A nanobody against a DUF2141 domain-containing protein

A phenylalanine in a loop of the target, a DUF2141 domain-containing protein from Sphingomonadales, lay where the first and third binding loops (CDR1 and CDR3) of the starting nanobody met. All structures here were computed, and the effect of each change was inferred from the predicted interface rather than measured.

Target: MAFEHLLPLATSIFLAAAAPGTTLDLPISNARNTKGVFHICVTAAERQFPDCSKDPAAIKRTVAATTRSVRIGGIPAGRYAVTLFHDENNNQRLDTMLGIPREGFGFSRNPAVRFGAPKFRQVEFQLVPGNNSQPIHLQYLL

Starting nanobody: QVQLVESGGGLVQVGGSLRLSCVVSGSTSSGYSMGWYRQAPGKRREMVADIILGIKRNYAGSVKGRFTISRDNAKKTSYLQMNNVKPEDTGVYYCRLVLRGSYWGQGTQVTVSS

The predicted pose of the binder on its target:
Amino acid sequence: MAFEHLLPLATSIFLAAAAPGTTLDLPISNARNTKGVFHICVTAAERQFPDCSKDPAAIKRTVAATTRSVRIGGIPAGRYAVTLFHDENNNQRLDTMLGIPREGFGFSRNPAVRFGAPKFRQVEFQLVPGNNSQPIHLQYLL
Amino acid sequence: QVQLVESGGGLVQVGGSLRLSCVVSGSTSSGYSMGWYRQAPGKRREMVADIILGIKRNYAGSVKGRFTISRDNAKKTSYLQMNNVKPEDTGVYYCRLVLRGSYWGQGTQVTVSS
């Protein structure tokens, strides 16, 4: 009496990170002109937020200011914030007049920016497997 | 009332390092911008480094690669890390916060000696 205890199978090949990626669509609105570029950052690093230069895992995109939406795939599920600024003269700076931003900017969840940058908790959102959308409305102080 | 207090200035040898701190009190906001400026004798006050909306850091060309601006929001403190200092870095260093208006510290002296 032998049982077939052996199913030699299953190489359980984990398609680990593969299967449940997230896709983020970023519709962009309220740009005052189409000059230059948008600089976009997607970050999960609350401590460094909104400064993407200190997050080595941040997803960064530079697109023409004619762009109406940005699509980013392959993002691990989790909590994120988005920053965007409109670099109208393509000098890779957020230009100011007397320390006040003179170029446009935006954040996920589109908070009012009346007295400085929002905190991560005000702008964070969840990315879930599948498609996600986070509209970004540009703001201009000057 | 918003107040800014710089510290960490002093004498430093050429090629040395120094870290300046700026503590902000009287405000819960990080402002539109936060920065470090300097003034050498007989010269205009100039921007050294700033952080705009926390999104973008800018540096004067003369300090790029040597100085680093950073911020600790929990401590309401901005830092200027000065590495590989040169004689031309000598001056009074001021921190600045922009909210509805500009707020300046009283300055801290940095003197680079050979």

Numbering runs sequentially along each chain, without an antibody scheme. The phenylalanine, target Phe115, touched binder Ser29, Tyr32 and Arg100. In CDR2, binder Ile52, Leu53 and Ile55 covered a largely nonpolar target surface including Phe85, Leu94, Pro101, Phe105 and Phe107, while Arg57 formed a salt bridge with target Asp51. Each trial changed the best nanobody so far, called the baseline.

The first trial combined Gly31→Asp, Tyr32→Phe and Leu53→Val, and was predicted to be severely damaging. Tyr32 had packed against target Phe115 and hydrogen-bonded to the Arg114 backbone, and Leu53 had reached target Phe105. Losing a hydroxyl and shortening a side chain may have disturbed these contacts, but no reliable pose emerged to show it.

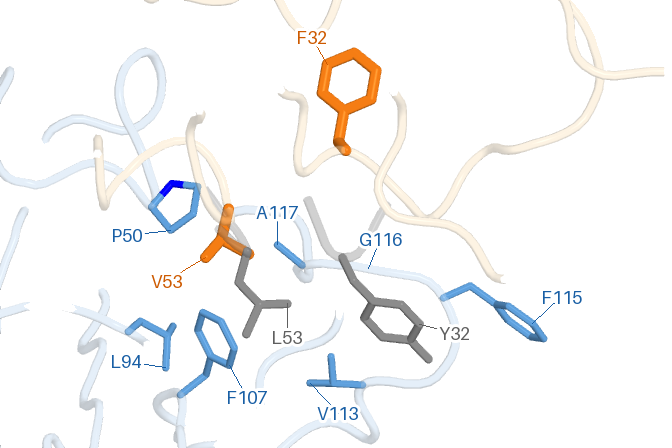
Tyr32→Phe and Leu53→Val, overlaid on the earlier pose near target Phe107 and Phe115, with old side chains gray, new ones orange and target residues blue. In every panel, a dashed line is a polar contact in that particular model; the description keeps to bonds found in a majority of the models.

Ser29→Asp with Tyr32→Pro was strongly disfavored by the calculation. Both original residues had hydrogen-bonded to the backbone of the target's Phe115 loop. The variant could not be placed with confidence, perhaps because proline offers neither tyrosine's reach nor a hydrogen-bond donor.

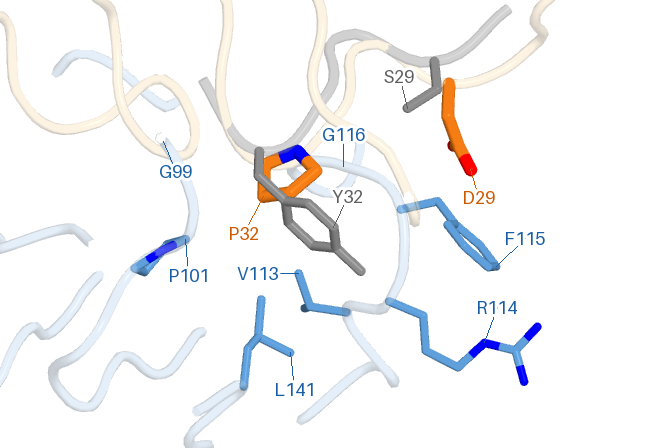
Tyr32→Pro and Ser29→Asp beside target Arg114, Phe115 and Leu141.

The calculation disfavored Ser30→Tyr, Ile55→Trp and Arg57→Lys. Trp55 kept the old packing and added target Thr83 and Leu84, while Tyr30 found no lasting partner. Lys57 preserved the salt bridge but lay near target Lys54. Charge repulsion or the bulk of tryptophan may have outweighed the added contact.

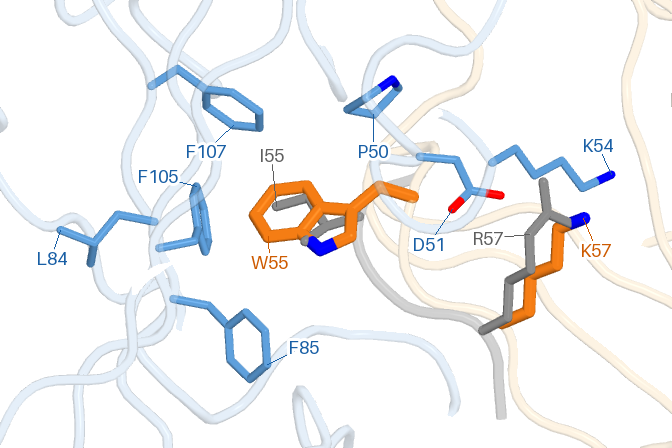
Ile55→Trp and Arg57→Lys with target Asp51, Lys54, Phe85 and Phe107.

Thr28→Asp, Tyr32→Leu and Val98→Ile together were predicted to be highly damaging. Thr28 had made no steady contact, whereas Tyr32 had rested on the target's Phe115 loop and Val98 on target Gly99. Without a dependable model of the new complex, the cause remained open.

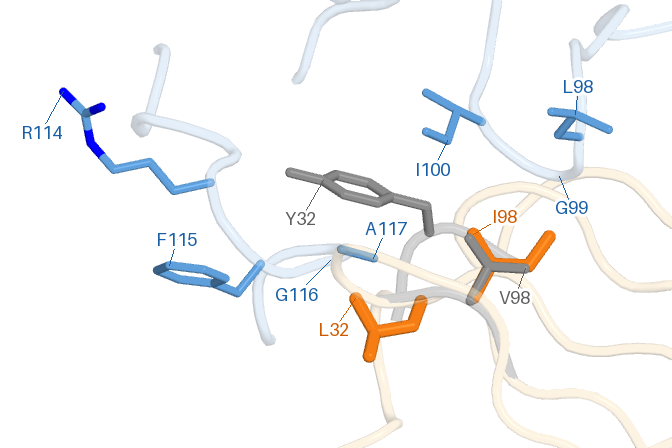
Tyr32→Leu and Val98→Ile, overlaid on the earlier pose near target Gly99 and Phe115.

Ile52→Pro with Lys56→Ala was strongly favored and became the baseline. Pro52 retained target Leu94 and Thr96 but let go of Pro101. Position 56 exchanged its contacts with target Gln92 and Arg93 for packing on Phe85 and Leu94. Binder Ile55 also reached target Thr83 and Leu94, and binder Asn58 hydrogen-bonded to the Leu94 backbone. A stiffer, less bulky CDR2 plausibly settled closer to the nonpolar surface, offsetting some lost CDR1 contact.

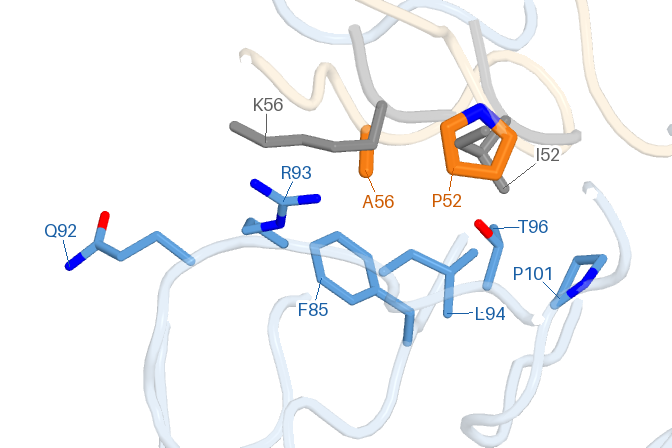
Ile52→Pro and Lys56→Ala with target Phe85, Arg93, Leu94 and Thr96.

Pairing Ile55→Pro with Leu99→Met was predicted to be very damaging. Leu99 had only grazed target Phe115, but Ile55 had nestled among target Pro50, Thr83, Phe85, Leu94 and Phe107. That made the proline the likelier cause, although the new pose was too uncertain to interpret.

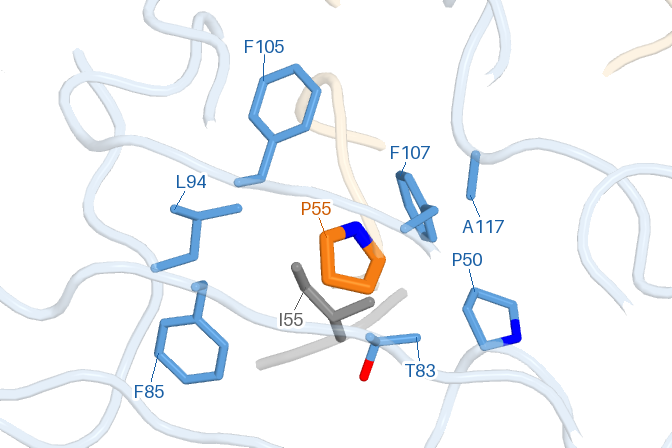
Ile55→Pro among target Pro50, Phe85, Leu94 and Phe107.

Next came Ser30→Trp, Pro52→Asp and Tyr59→Asp, which the calculation heavily disfavored. No clear arrangement of the complex resulted. Pro52 had lain against target Leu94 and Thr96, where burying a carboxylate would probably be costly, though the other changes may have contributed.

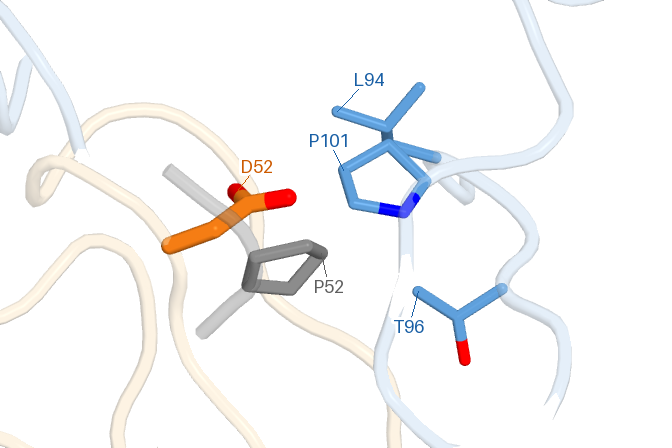
Pro52→Asp, overlaid on the earlier pose near target Leu94, Thr96 and Pro101.

Tyr59→Asn with Leu99→Gly was predicted to be tolerated, making little difference, and the baseline was kept. Position 59 lost a hydrogen bond from its backbone to target Arg93, position 99 still only brushed target Phe115, and binder Leu53 gained target Ala117. Neither replaced side chain appeared to contribute much.

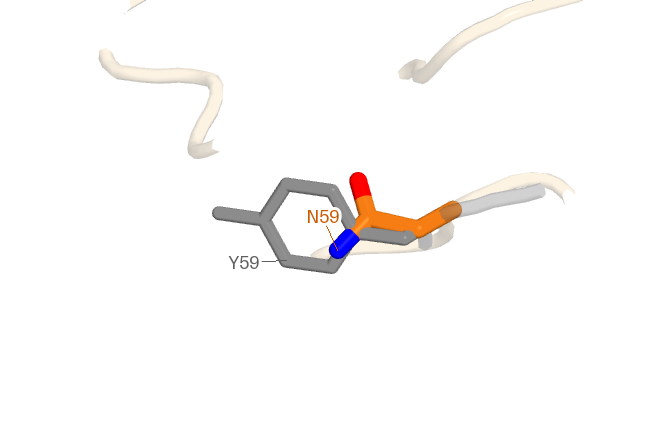
Tyr59→Asn, with no target residue near enough to be drawn.

The calculation strongly disfavored Tyr32→Asp with Arg57→Gly. In this baseline, Tyr32 had packed against target Ile100, Phe115 and Leu141 and hydrogen-bonded to the Phe115 backbone; aspartate scarcely reached the loop. Gly57 gave up the salt bridge to target Asp51 and a hydrogen bond to Ser53. Either loss could account for the result.

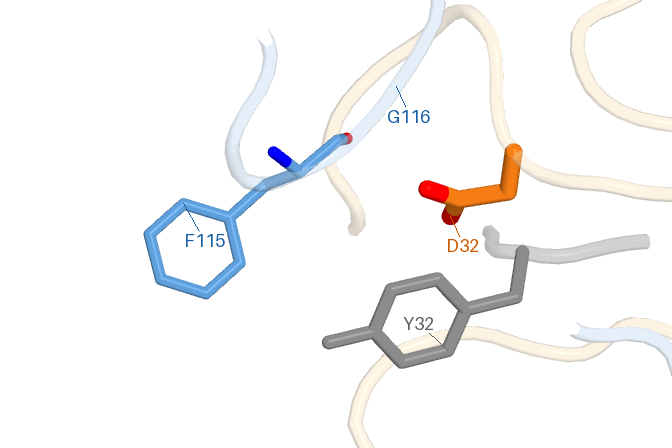
Tyr32→Asp near target Phe115 and Gly116, with the old binder overlaid on the new pose.

A trial of Ser30→Gly, Tyr32→Pro and Val98→Ile was predicted to be severely damaging. Ile98 still rested on target Gly99, and position 30 remained marginal. Pro32, however, only skimmed target Phe115, and binder Ser29 lost its hydrogen bond there, suggesting that poorer contact with this loop was responsible.

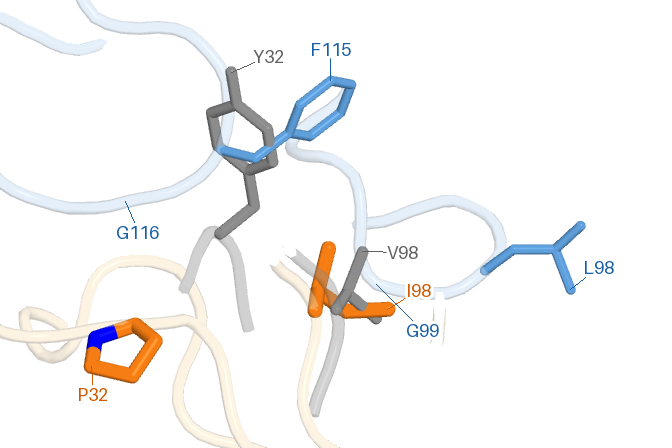
Tyr32→Pro and Val98→Ile near target Gly99 and Phe115, with the old binder overlaid on the new pose.

Tyr32→Leu, Met34→Leu and Leu99→Ser were predicted to be advantageous, and all were carried forward. Leu32 packed against target Phe115 and Leu141 and formed a backbone-to-backbone hydrogen bond with Phe115. Ser99 added another bond to that residue's backbone, while position 34 stayed out of contact. An aromatic ring at 32 was thus dispensable here. The earlier setback with leucine may have reflected its companion changes or the older CDR2.

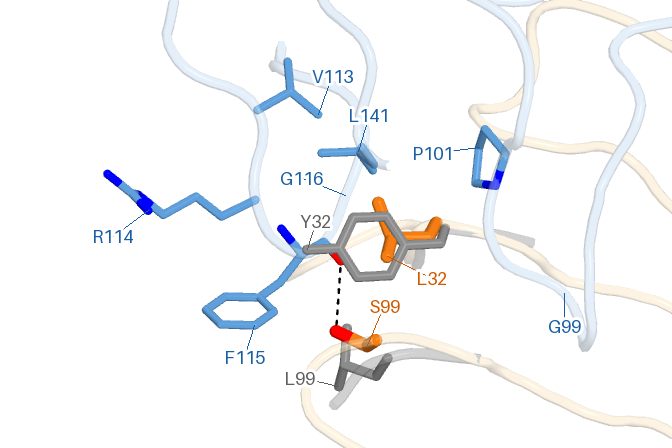
Tyr32→Leu and Leu99→Ser with target Phe115, Gly116 and Leu141.

Leu32→Pro with Arg57→Ser was sharply disfavored. Proline lost the packing on target Phe115 and Leu141 along with the backbone hydrogen bond, and serine replaced none of arginine's contacts with target Asp51 and Ser53. New backbone bonds from binder Gly31 and Gly54 evidently did not compensate.

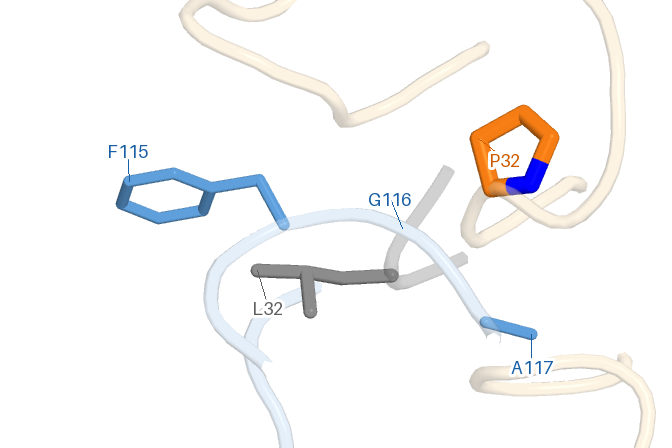
Leu32→Pro near target Phe115, Gly116 and Ala117, with the old binder overlaid on the new pose.

Together, Asp50→Asn, Leu53→Pro and Ile55→Gln were predicted to be highly damaging. Binder Asp50 had been peripheral, but Leu53 and Ile55 had covered target Phe85, Phe105 and Phe107 between them. A constrained proline and a polar amide probably suited those rings poorly, though no trustworthy pose was obtained.

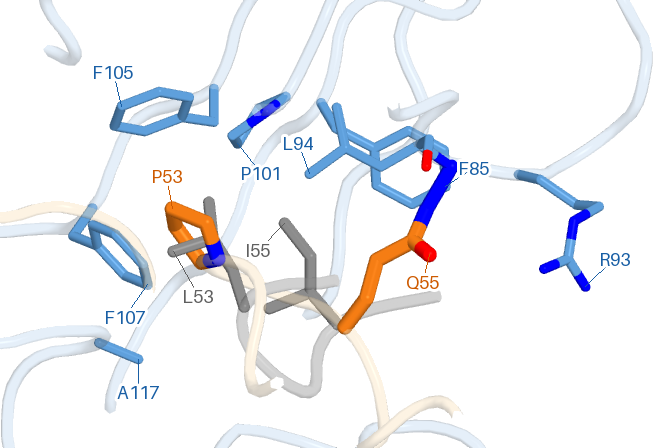
Leu53→Pro and Ile55→Gln with target Phe85, Pro101, Phe105 and Phe107.

The calculation favored Thr28→Asp, Ser30→Ile and Leu53→Met, which entered the baseline. Met53 kept target Pro101, Phe105 and Ala117 and extended to Leu94, Phe107 and Val113, as a longer, flexible nonpolar chain might. Ile30 gained packing on target Pro50, and position 28 kept its backbone bond to target Lys119. Binder Gly31 and Asn73 gained hydrogen bonds to target Ala117 and Gln48, respectively, while Leu32 and Ser99 lost theirs to target Phe115. Broader nonpolar coverage may explain the gain, but no single change was isolated.

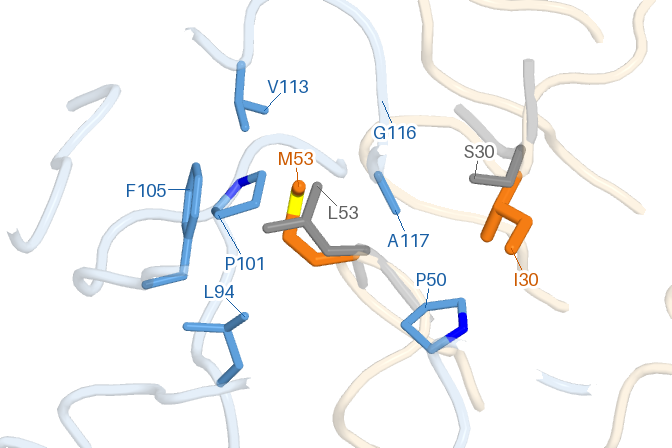
Leu53→Met and Ser30→Ile with target Pro50, Leu94, Phe105 and Val113.

Gly31→Ala, Leu32→Val and Gly54→Pro were predicted to do severe damage. Gly31 had bonded to the target's Ala117 backbone, Leu32 had packed on target Phe115, Gly116 and Leu141, and Gly54 had lightly touched target Pro50 and Asp51. The new pose was unresolved; replacing glycines may have excluded backbone shapes that the loops needed.

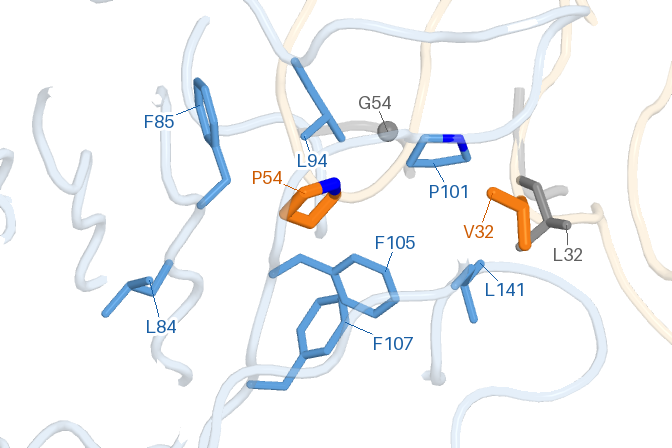
Leu32→Val and Gly54→Pro with target Phe85, Pro101, Phe105 and Leu141.

Pro52→Ile with Ala56→Phe was strongly disfavored by the calculation. Both positions kept their partners, and Phe56 added target Arg93. However, binder Met53 lost target Leu94 and Val113, and binder Gly31 lost its backbone bond. The larger residues may have shifted the nanobody at the expense of other contacts.

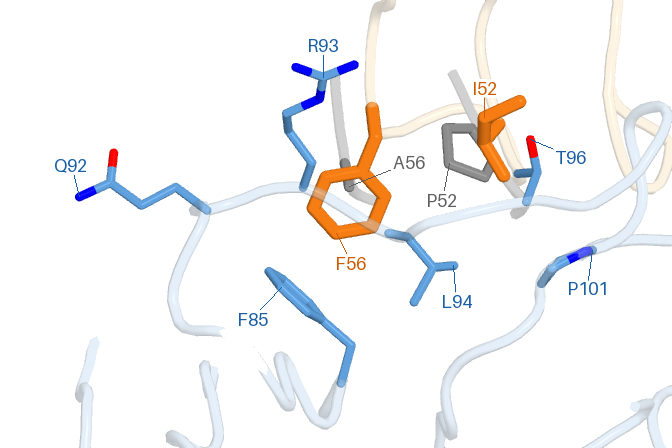
Pro52→Ile and Ala56→Phe with target Phe85, Arg93, Leu94 and Thr96.

The combination of Gly31→Ser, Ile55→Phe and Arg100→Ser was predicted to be very damaging. Ser31 lost the bond to target Ala117, and Phe55 no longer touched target Thr83, while Ser100 still met target Phe115. Other contacts were both gained and lost, so these shifts only partly explained so large an effect.

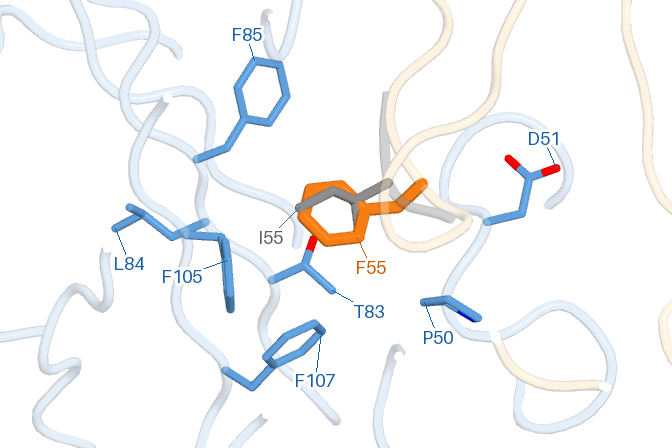
Ile55→Phe among target Pro50, Thr83, Phe85 and Phe107.

The best design overall, strongly favored over the start, carried Thr28→Asp, Ser30→Ile, Tyr32→Leu, Met34→Leu, Ile52→Pro, Leu53→Met, Lys56→Ala and Leu99→Ser, and its interface was predicted with confidence.

Final nanobody: QVQLVESGGGLVQVGGSLRLSCVVSGSDSIGLSLGWYRQAPGKRREMVADIPMGIARNYAGSVKGRFTISRDNAKKTSYLQMNNVKPEDTGVYYCRLVSRGSYWGQGTQVTVSS

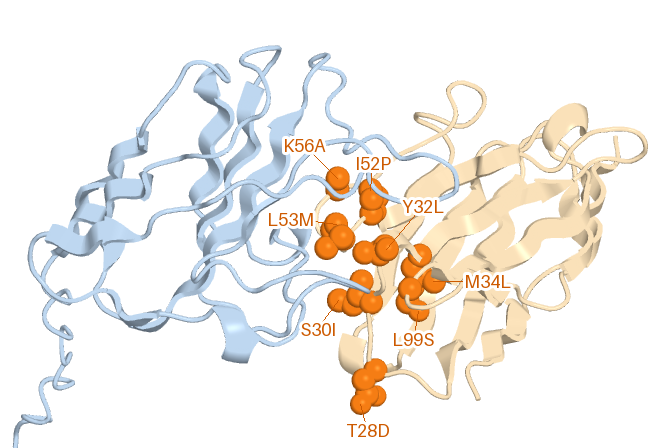
The final complex, with the target pale blue, the binder pale orange and side chains that differ from the start as orange spheres.

The predictions favored a CDR2 fitted closely to target Phe85, Leu94, Phe105 and Phe107, with compact Pro52 and Ala56 flanking flexible Met53 and aliphatic Ile55, and with Arg57 paired to target Asp51. In CDR1 they favored leucine at 32, or earlier tyrosine, against target Phe115 and Leu141, glycine at 31, and nonpolar Ile30 against target Pro50. The binder's side chains at 59 and 99 seemed less critical.

Because changes came in groups, the cautions are inferences too. The calculation disfavored designs that put proline or aspartate at binder position 32, replaced Gly31 or Arg57, enlarged 52 and 56 together, or exchanged Ile55 for proline, a polar residue or an aromatic ring. Nonpolar side chains of the right size and shape appeared to serve this target better than added bulk.